The target was a chemotaxis protein from Gammaproteobacteria, possibly represented here by a single domain.

Target sequence: MSNPNSNYFVATATIAAKLDYATKVAQRLSLTASNARALTLRAGQSAAGFRPLTDAIHRLSDITVSSSKKINTIAALLSKMSVEKYRADNAIKHFDAVYLNSKDSAYIATLDEVYKRTKERQKSLMTDYQKKIQQLTQELEAVEGELRSAAVLKTLCQVEASQAGALYQDALNNVAENVESIASKIKKQIVFSRRQVATLL

Starting nanobody, the first baseline, numbered sequentially along the chain: QVQLQESGGGLVQAGGSLRLSCKASGITISNYYMTWYRQAPGKERELVALIRGGDITYTVDSVKGRFTISRDNVQNTVYLEMNNLKPEDTAVYYCNAIPYSTIREYWGQGTQVTVSS

Co-folded model of the target and the binder:
């Protein structure tokens, strides 16, 4: 027997976990870029064309880490809001039952103030939740857009590696393959997370 | 504003030749990776050929020896010479520009190439 609030909590917790993993994987792009920069310095002029690409790899890493952390924060907040929404919904359900069963009671008017505040909070929580879902969707789309450049970046790295000479060519090609491999792992997390967001509304 | 305008596409018989042109404005092509991509119906867009400064080129294996990328820095134009065309080369061909300093892509509108058997 599934609890609708439990489904929201599971989905947002899963997104948070996926993006925590994506953050850790994206940090390896920064290491890859640093290693590549060191290689281009040792290779000298023959690898000069690779240097701007190491800056591009760093930028991809920075953007991905920043966006993944922001998505993780939004997902964690949504998980908390789903619990608060569940409690407000239950409170309203209880008030509705009391009003229905005690329609003629002298006590019923003493509940009006609390009921009104609970209704206002319920409405506010739903509005804030919807805003955060939109925010989450926008951030996921942004990261996915940045990851499209990774395949192009791999090709550019391979072209520049071919110019670096035999001593460094294999090491620089390894950088290109690492960029693609890391970007693919991150993309899997983003695609999965977008599917989960679709289940939230 | 960056604009890339492709031309030279059309209908050609198998074994024939076409030359595509990509005229750029708003950029200086010698400061960019200039690339041709193609997209066949129902398939993903794929890289075909690339040229960068120093006239260093890259061509994918499937068209190697048949397609040649070149450029004219004075006319600010990139070319794709396509020889011995095959029906599987039928696609929309896109010009693409990537600055050396970033990986932000600029795309042309595309030009249709149709190779009849």
């Amino acid at each position: 027997m599934s609890n609708p609030n439990s489904n929201y909590f599971v989905a947002t917790a899963t997104i948070a976990a996926k993006l925590d993993y994506a953050t850790k994987v994206a940090q390896r792009l920064s290491l890859t870029a640093s290693n590549a920069r060191a290689l281009t310095l040792r290779a000298g002029q023959s690898a000069a064309g690779f240097r701007p690409l190491t800056d591009a790899i760093h930028r991809l890493s920075d953007i991905t880490v920043s966006s993944s952390k922001k998505i993780n924060t939004i997902a964690a907040l949504l998980s908390k809001m789903s619990v608060e929404k569940y409690r407000a919904d239950n409170a309203i359900k209880h008030f509705d039952a009391v009003y229905l069963n005690s329609k003629d009671s002298a006590y019923i008017a003493t509940l009006d103030e609390v009921y009104k505040r609970t209704k206002e909070r319920q409405k506010s929580l739903m509005t804030d939740y919807q805003k955060k879902i939109q925010q989450l969707t926008q951030e996921l789309e942004a990261v996915e857009g940045e990851l499209r450049s990774a395949a192009v970046l791999k090709t550019l790295c391979q072209v520049e590696a071919s110019q670096a000479g035999a001593l460094y060519q294999d090491a620089l090609n390894n950088v290109a393959e690492n960029v693609e491999s890391i970007a693919s792992k991150i993309k899997k997390q983003i695609v999965f997370s977008r599917r989960q967001v679709a289940t939230l509304l | 504003q960056v604009q890339l305008q492709e031309s030279g596409g059309g209908l050609v018989q198998a074994g024939g030749s076409l030359r595509l042109s990509c005229k750029a404005s708003g950029i200086t092509i010698s400061n960019y990776y200039m690339t041709w991509y193609r997209q066949a119906p129902g398939k993903e867009r794929e890289l075909v050929a690339l040229i960068r400064g120093g006239d260093i080129t890259y061509t994918v294996d499937s068209v190697k020896g048949r397609f040649t990328i070149s450029r004219d820095n004075v006319q600010n134009t990139v070319y794709l010479e396509m020889n011995n065309l095959k029906p599987e080369d039928t696609a929309v061909y896109y010009c693409n520009a990537i600055p050396y300093s970033t990986i932000r892509e600029y795309w042309g509108q595309g030009t249709q190439v149709t190779v009849s058997s």

None of the nanobodies described here was made or tested in a laboratory; every structure and every effect on binding is a computed prediction.

In the first round, for the Y33R + I56E variant, the predicted binding affinity declined by a large margin. In the baseline, Y33 in CDR1 lay against the target's L156 and hydrogen-bonded to its E160, while I56 in CDR2 rested on the target's Q163. Neither new side chain could be placed reliably. The loss may reflect an aromatic ring and a greasy side chain both giving way to charged ones, but the pair was not separated. The baseline was kept.

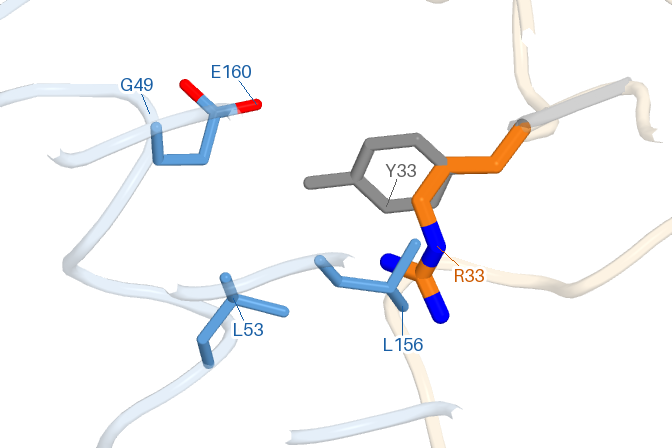
Y33R, with the old side chain in gray, the new one in orange and target residues G49, L53, L156 and E160 in blue; the variant is laid onto the earlier design's pose. In every panel, a dashed line is a polar contact in that particular model; a bond that most other predictions lack is treated as absent in the text.

With I29L + Y33F in place, the nanobody was predicted to bind the target far less strongly. I29, in CDR1, had no lasting contact with the target, whereas Y33 both covered L156 and hydrogen-bonded to E160. Phenylalanine keeps the ring but has no hydroxyl, so a lost hydrogen bond is a plausible contributor. The variant's own contacts were too uncertain to confirm this, and I29L could not be excluded as a cause. The baseline did not change.

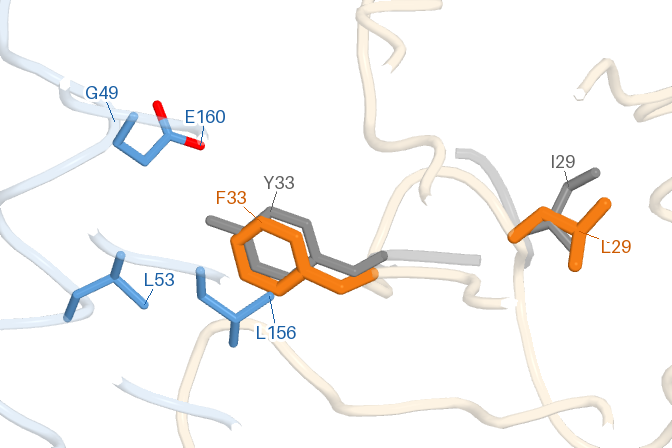
Y33F and I29L, shown with target residues G49, L53, L156 and E160.

Annotation for R52K: predicted to be affinity-neutral, with a ranking about equal to the baseline's. R52, in CDR2, lay along the target's E160 and formed a salt bridge with it. K52 was modelled doing the same. Both side chains are long and positively charged, which probably explains why the exchange cost so little. As there was no gain, arginine stayed in the baseline.

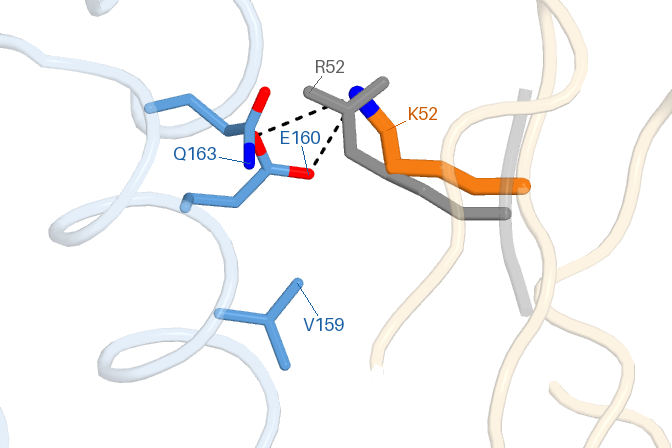
R52K, shown with target residues V159, E160 and Q163.

What the R52I + I98L + Y100F variant did to predicted binding, relative to the baseline, was reduce it greatly. Before the change, R52 held its salt bridge to E160, I98 in CDR3 sat against the target's V152, and Y100, also in CDR3, only grazed P52. No trustworthy placement emerged for any of the three replacements. Isoleucine cannot pair with the acid at E160, which is a likely part of the problem, though the shares of I98L and Y100F remained unknown. The substitutions were dropped.

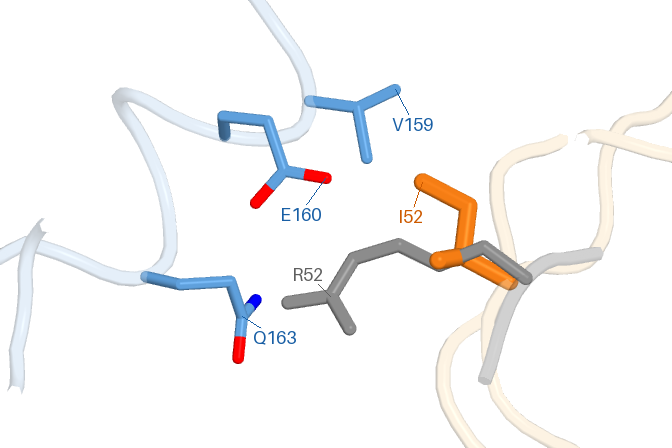
R52I, laid onto the earlier design's pose, with target residues V159, E160 and Q163.

For the R52Y variant, the predicted binding affinity declined. This was a plain loss rather than a drastic one, and it came from a single substitution. Arginine had packed against E160 and paired with its charge; tyrosine is large and can hydrogen-bond, but it carries no positive charge. That missing charge is the simplest inferred reason, although the position of Y52 itself was not modelled with confidence. R52 remained in the baseline.

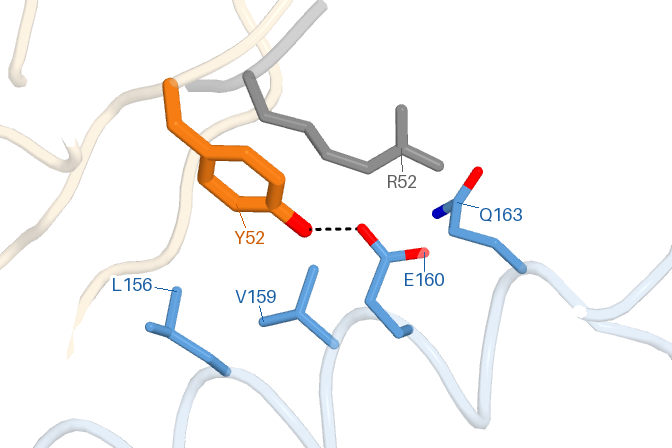
R52Y, shown with target residues L156, V159, E160 and Q163.

Carrying Y33V + I103Q, the nanobody was predicted to bind the target much less strongly. Y33 had supplied the contact with L156 and the hydrogen bond to E160, and I103 in CDR3 had nestled against S149 and L153 of the target. The contacts of V33 and Q103 could not be resolved. Valine has neither ring nor hydroxyl, and glutamine places a polar group beside the nonpolar L153, so either could have hurt. The round did not show which mattered more, and the baseline stood.

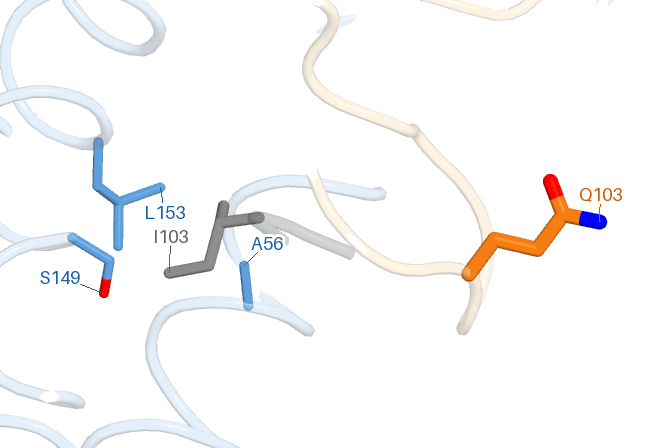
I103Q, laid onto the earlier design's pose, with target residues A56, S149 and L153.

Annotation for Y33S + Y58H + Y100M: affinity-reducing by prediction, and strongly so. Y33 had touched L156 and bonded to E160; Y58, in CDR2, had covered T155 and V159 on the target; Y100 had made only marginal contact with P52. None of the new side chains was positioned dependably. Serine is much too small to replace the surface of a tyrosine, which offers one likely reason, but the effects of Y58H and Y100M were hidden within the combination. All three tyrosines were retained.

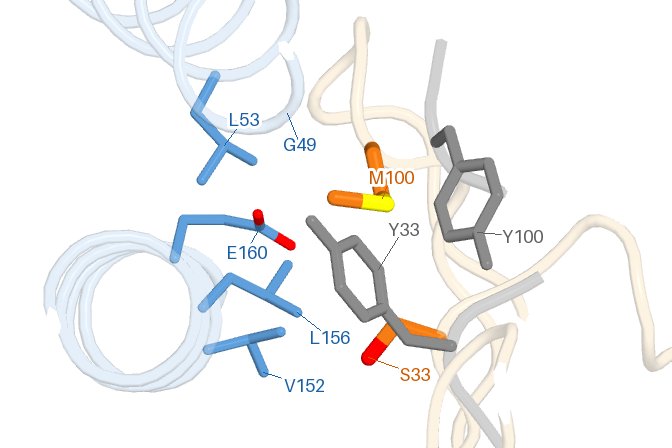
Y33S and Y100M, shown with target residues G49, L53, V152, L156 and E160.

What R52F + Y100M + S101E did to predicted binding, relative to the baseline, was weaken it severely. R52 had been salt-bridged to E160, Y100 had brushed P52, and S101 in CDR3 had hydrogen-bonded through its backbone to the target's R59. The replacements had no dependable modelled contacts. Phenylalanine offers bulk but no charge for E160, a probable source of some of the loss. The contributions at 100 and 101 could not be told apart. The baseline carried on unaltered.

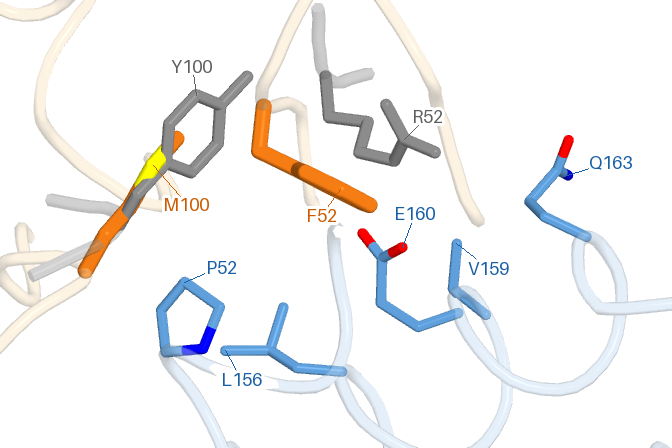
R52F and Y100M, shown with target residues P52, L156, V159, E160 and Q163.

For the Y33S + L50M + Y58P variant, the predicted binding affinity fell sharply. The substitutions affected three neighbouring contacts: Y33 with L156 and E160, L50 in CDR2 with V159, and Y58 with T155 and V159. Their replacements could not be located with any assurance. Serine and proline both lack the aromatic surface of tyrosine, so lost coverage is a reasonable inference. Nothing in the round isolated the milder exchange of leucine for methionine. The earlier side chains were kept.

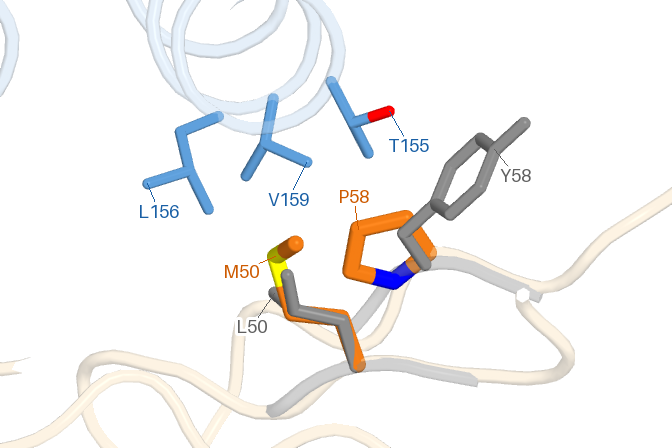
Y58P and L50M, laid onto the earlier design's pose, with target residues T155, L156 and V159.

Given L50Y + R52N, the nanobody was predicted to bind the target far less strongly. L50 had filled a place against V159, and R52 had paired with E160. Neither Y50 nor N52 had a settled position in the model. Asparagine is shorter than arginine and uncharged, so loss of the salt bridge probably contributed; the larger tyrosine at 50 may also have fitted poorly, but the two effects were not separated. The baseline was unchanged.

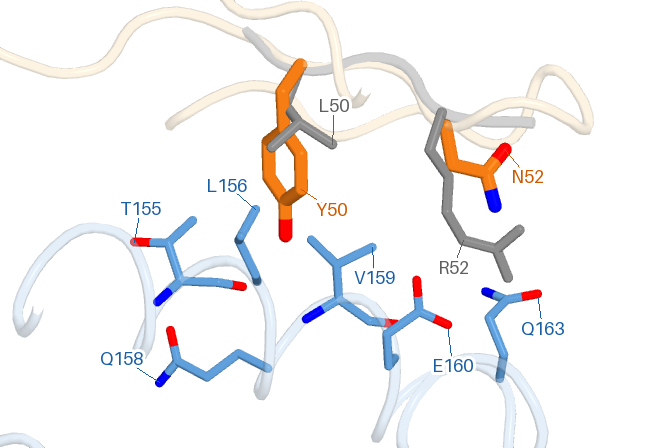
L50Y and R52N, laid onto the earlier design's pose, with target residues T155, L156, Q158, V159, E160 and Q163.

Annotation for Y58H + I103M: affinity-enhancing by prediction. H58 kept the contacts Y58 had made with T155 and V159. At 103, the contact with S149 and L153 gave way to one spanning A56, L153 and L156 of the target. Methionine is long, flexible and nonpolar, which may have let it reach more of this greasy surface. The contacts pointed towards 103, but the substitutions were not tried separately. H58 and M103 both entered the new baseline.

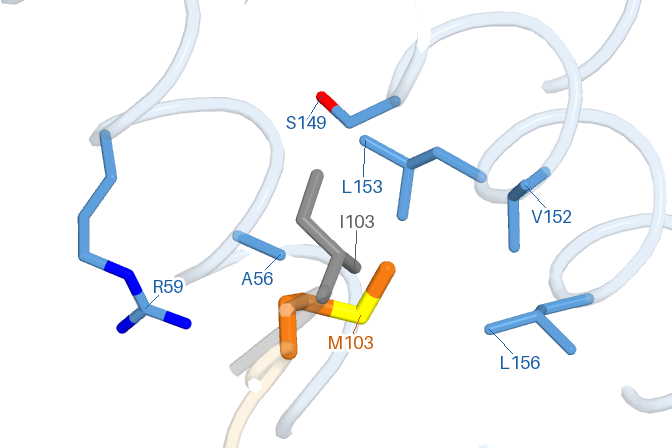
I103M, shown with target residues A56, R59, S149, V152, L153 and L156.

What the E105Q variant did to predicted binding, relative to the baseline, was improve it. E105, in CDR3, had made no lasting contact with the target, while the side chain of Q105 hydrogen-bonded to the backbone of S149. Elsewhere, I98 took up a contact with V152 as framework residue Y37 gave up its own. Glutamine is nearly the same size as glutamate but uncharged, so removing the negative charge may have favored the new bond. This substitution was made alone, and Q105 joined the baseline.

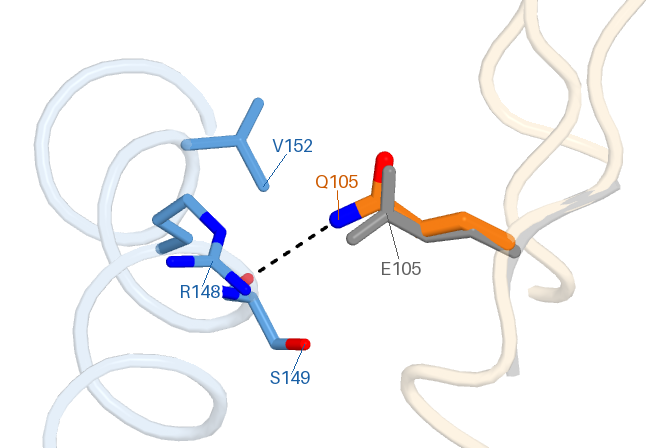
E105Q, shown with target residues R148, S149 and V152.

For the Y33R variant, the predicted binding affinity declined heavily. Here the substitution stood alone, in the improved background. Y33 had combined contact with L156 and a hydrogen bond to E160; R33 had no reliable modelled position. Arginine's positive charge might have been expected to suit E160, yet it evidently did not compensate in the prediction. Loss of the aromatic ring beside L156 is a likely reason. Y33 stayed in the baseline.

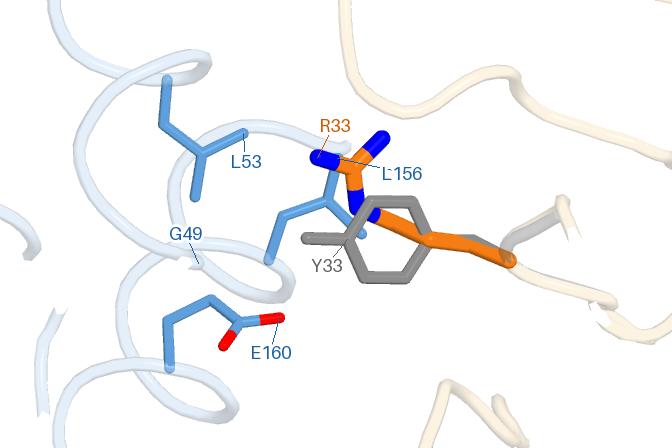
Y33R, laid onto the earlier design's pose, with target residues G49, L53, L156 and E160.

With S101D introduced, the nanobody was predicted to bind the target about as strongly as before. S101 had been in slight contact with R59, and D101 was in equally slight contact with P52. One weak contact replaced another, which fits the flat result; the added negative charge brought no evident benefit. The baseline kept serine.

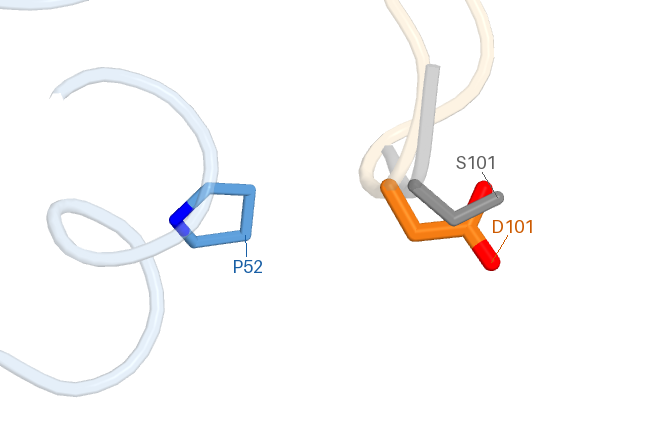
S101D, shown with target residue P52.

Annotation for H58W + Y100Q + Q105H: affinity-enhancing by prediction. W58 still covered T155 and V159, Q100 turned a marginal touch on P52 into a fuller contact, and H105 kept the side-chain hydrogen bond to the backbone of S149 while also packing against that residue. Y33 gained contact with L53, L50 with V159, and S101 with P52. The larger aromatic surface of tryptophan may have helped, but the three substitutions were inseparable. All were carried into the new baseline.

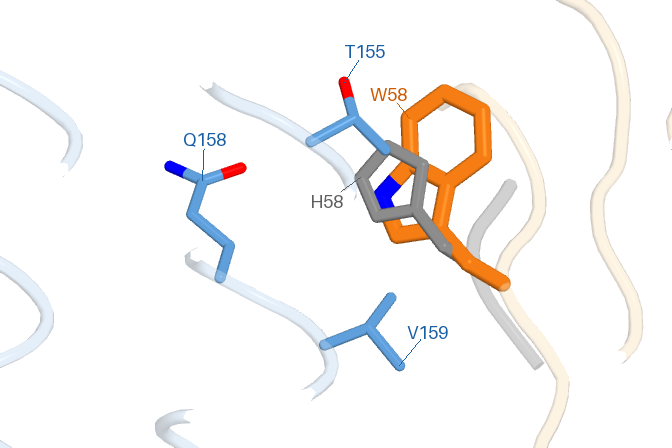
H58W, shown with target residues T155, Q158 and V159.

What S101Y + M103L + H105D did to predicted binding, relative to the baseline, was reduce it. Y101 held on to P52 and added a backbone hydrogen bond to R59. M103, however, had touched A56, S149, A150, L153 and L156, and L103 kept only A56. D105 lost both the hydrogen bond to S149 and the packing against it. The contacts of Y33 with L53 and L50 with V159 also disappeared. Leucine's shorter reach and aspartate's negative charge are plausible causes, not separable here. The baseline was retained.

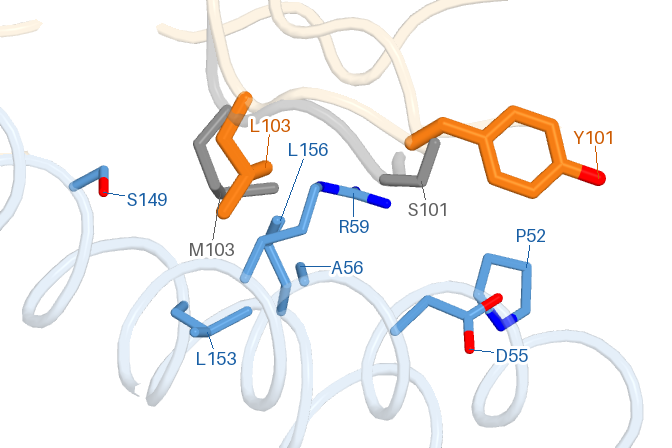
M103L and S101Y, shown with target residues P52, D55, A56, R59, S149, L153 and L156.

The best design overall was therefore the baseline set by H58W + Y100Q + Q105H. Relative to the starting nanobody it carried Y58W, Y100Q, I103M and E105H, and it was predicted to bind far more strongly, with moderate confidence in its modelled interface.

Final nanobody: QVQLQESGGGLVQAGGSLRLSCKASGITISNYYMTWYRQAPGKERELVALIRGGDITWTVDSVKGRFTISRDNVQNTVYLEMNNLKPEDTAVYYCNAIPQSTMRHYWGQGTQVTVSS

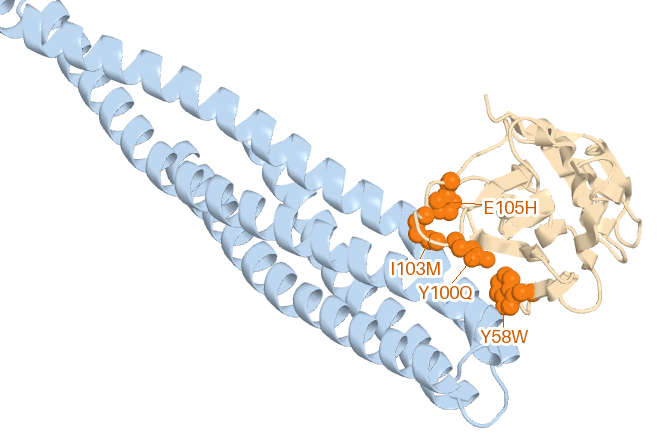
The whole final complex, with the target in pale blue, the binder in pale orange and the side chains that differ from the start as orange spheres.

Taken together, the predictions favored a binder that covers the nonpolar face of the target's helices and answers the charge of E160. Position 33 called for tyrosine: arginine alone was heavily penalized, and phenylalanine, valine and serine all appeared in losing combinations. Position 52 called for a long, positively charged side chain. Lysine matched arginine, tyrosine alone was worse, and isoleucine, phenylalanine and asparagine featured only in combinations that failed.

At 103, a long nonpolar side chain seemed best. Methionine arrived with a gain and made broad contacts, whereas glutamine and leucine accompanied losses. At 58, an aromatic side chain able to cover T155 and V159 was favored, with tryptophan in the final design and proline found only in a failed combination. Histidine appeared in both a failure and a gain, so its own effect stayed unclear.

Position 105 favored an uncharged or weakly basic side chain that could hydrogen-bond to the backbone of S149. Glutamine in place of glutamate was a clear single-substitution gain, histidine came with a further one, and aspartate came with a loss. Position 101 tolerated aspartate, while glutamate and tyrosine there were seen only in losing groups. Glutamine at 100 accompanied a gain, though its share was unproven. L50, I56 and I98 supplied nonpolar contacts that are prudent to keep, since every replacement tried there belonged to a losing combination. The main things to avoid were removing the positive charge at 52, replacing the tyrosine at 33 and placing an acid at 105.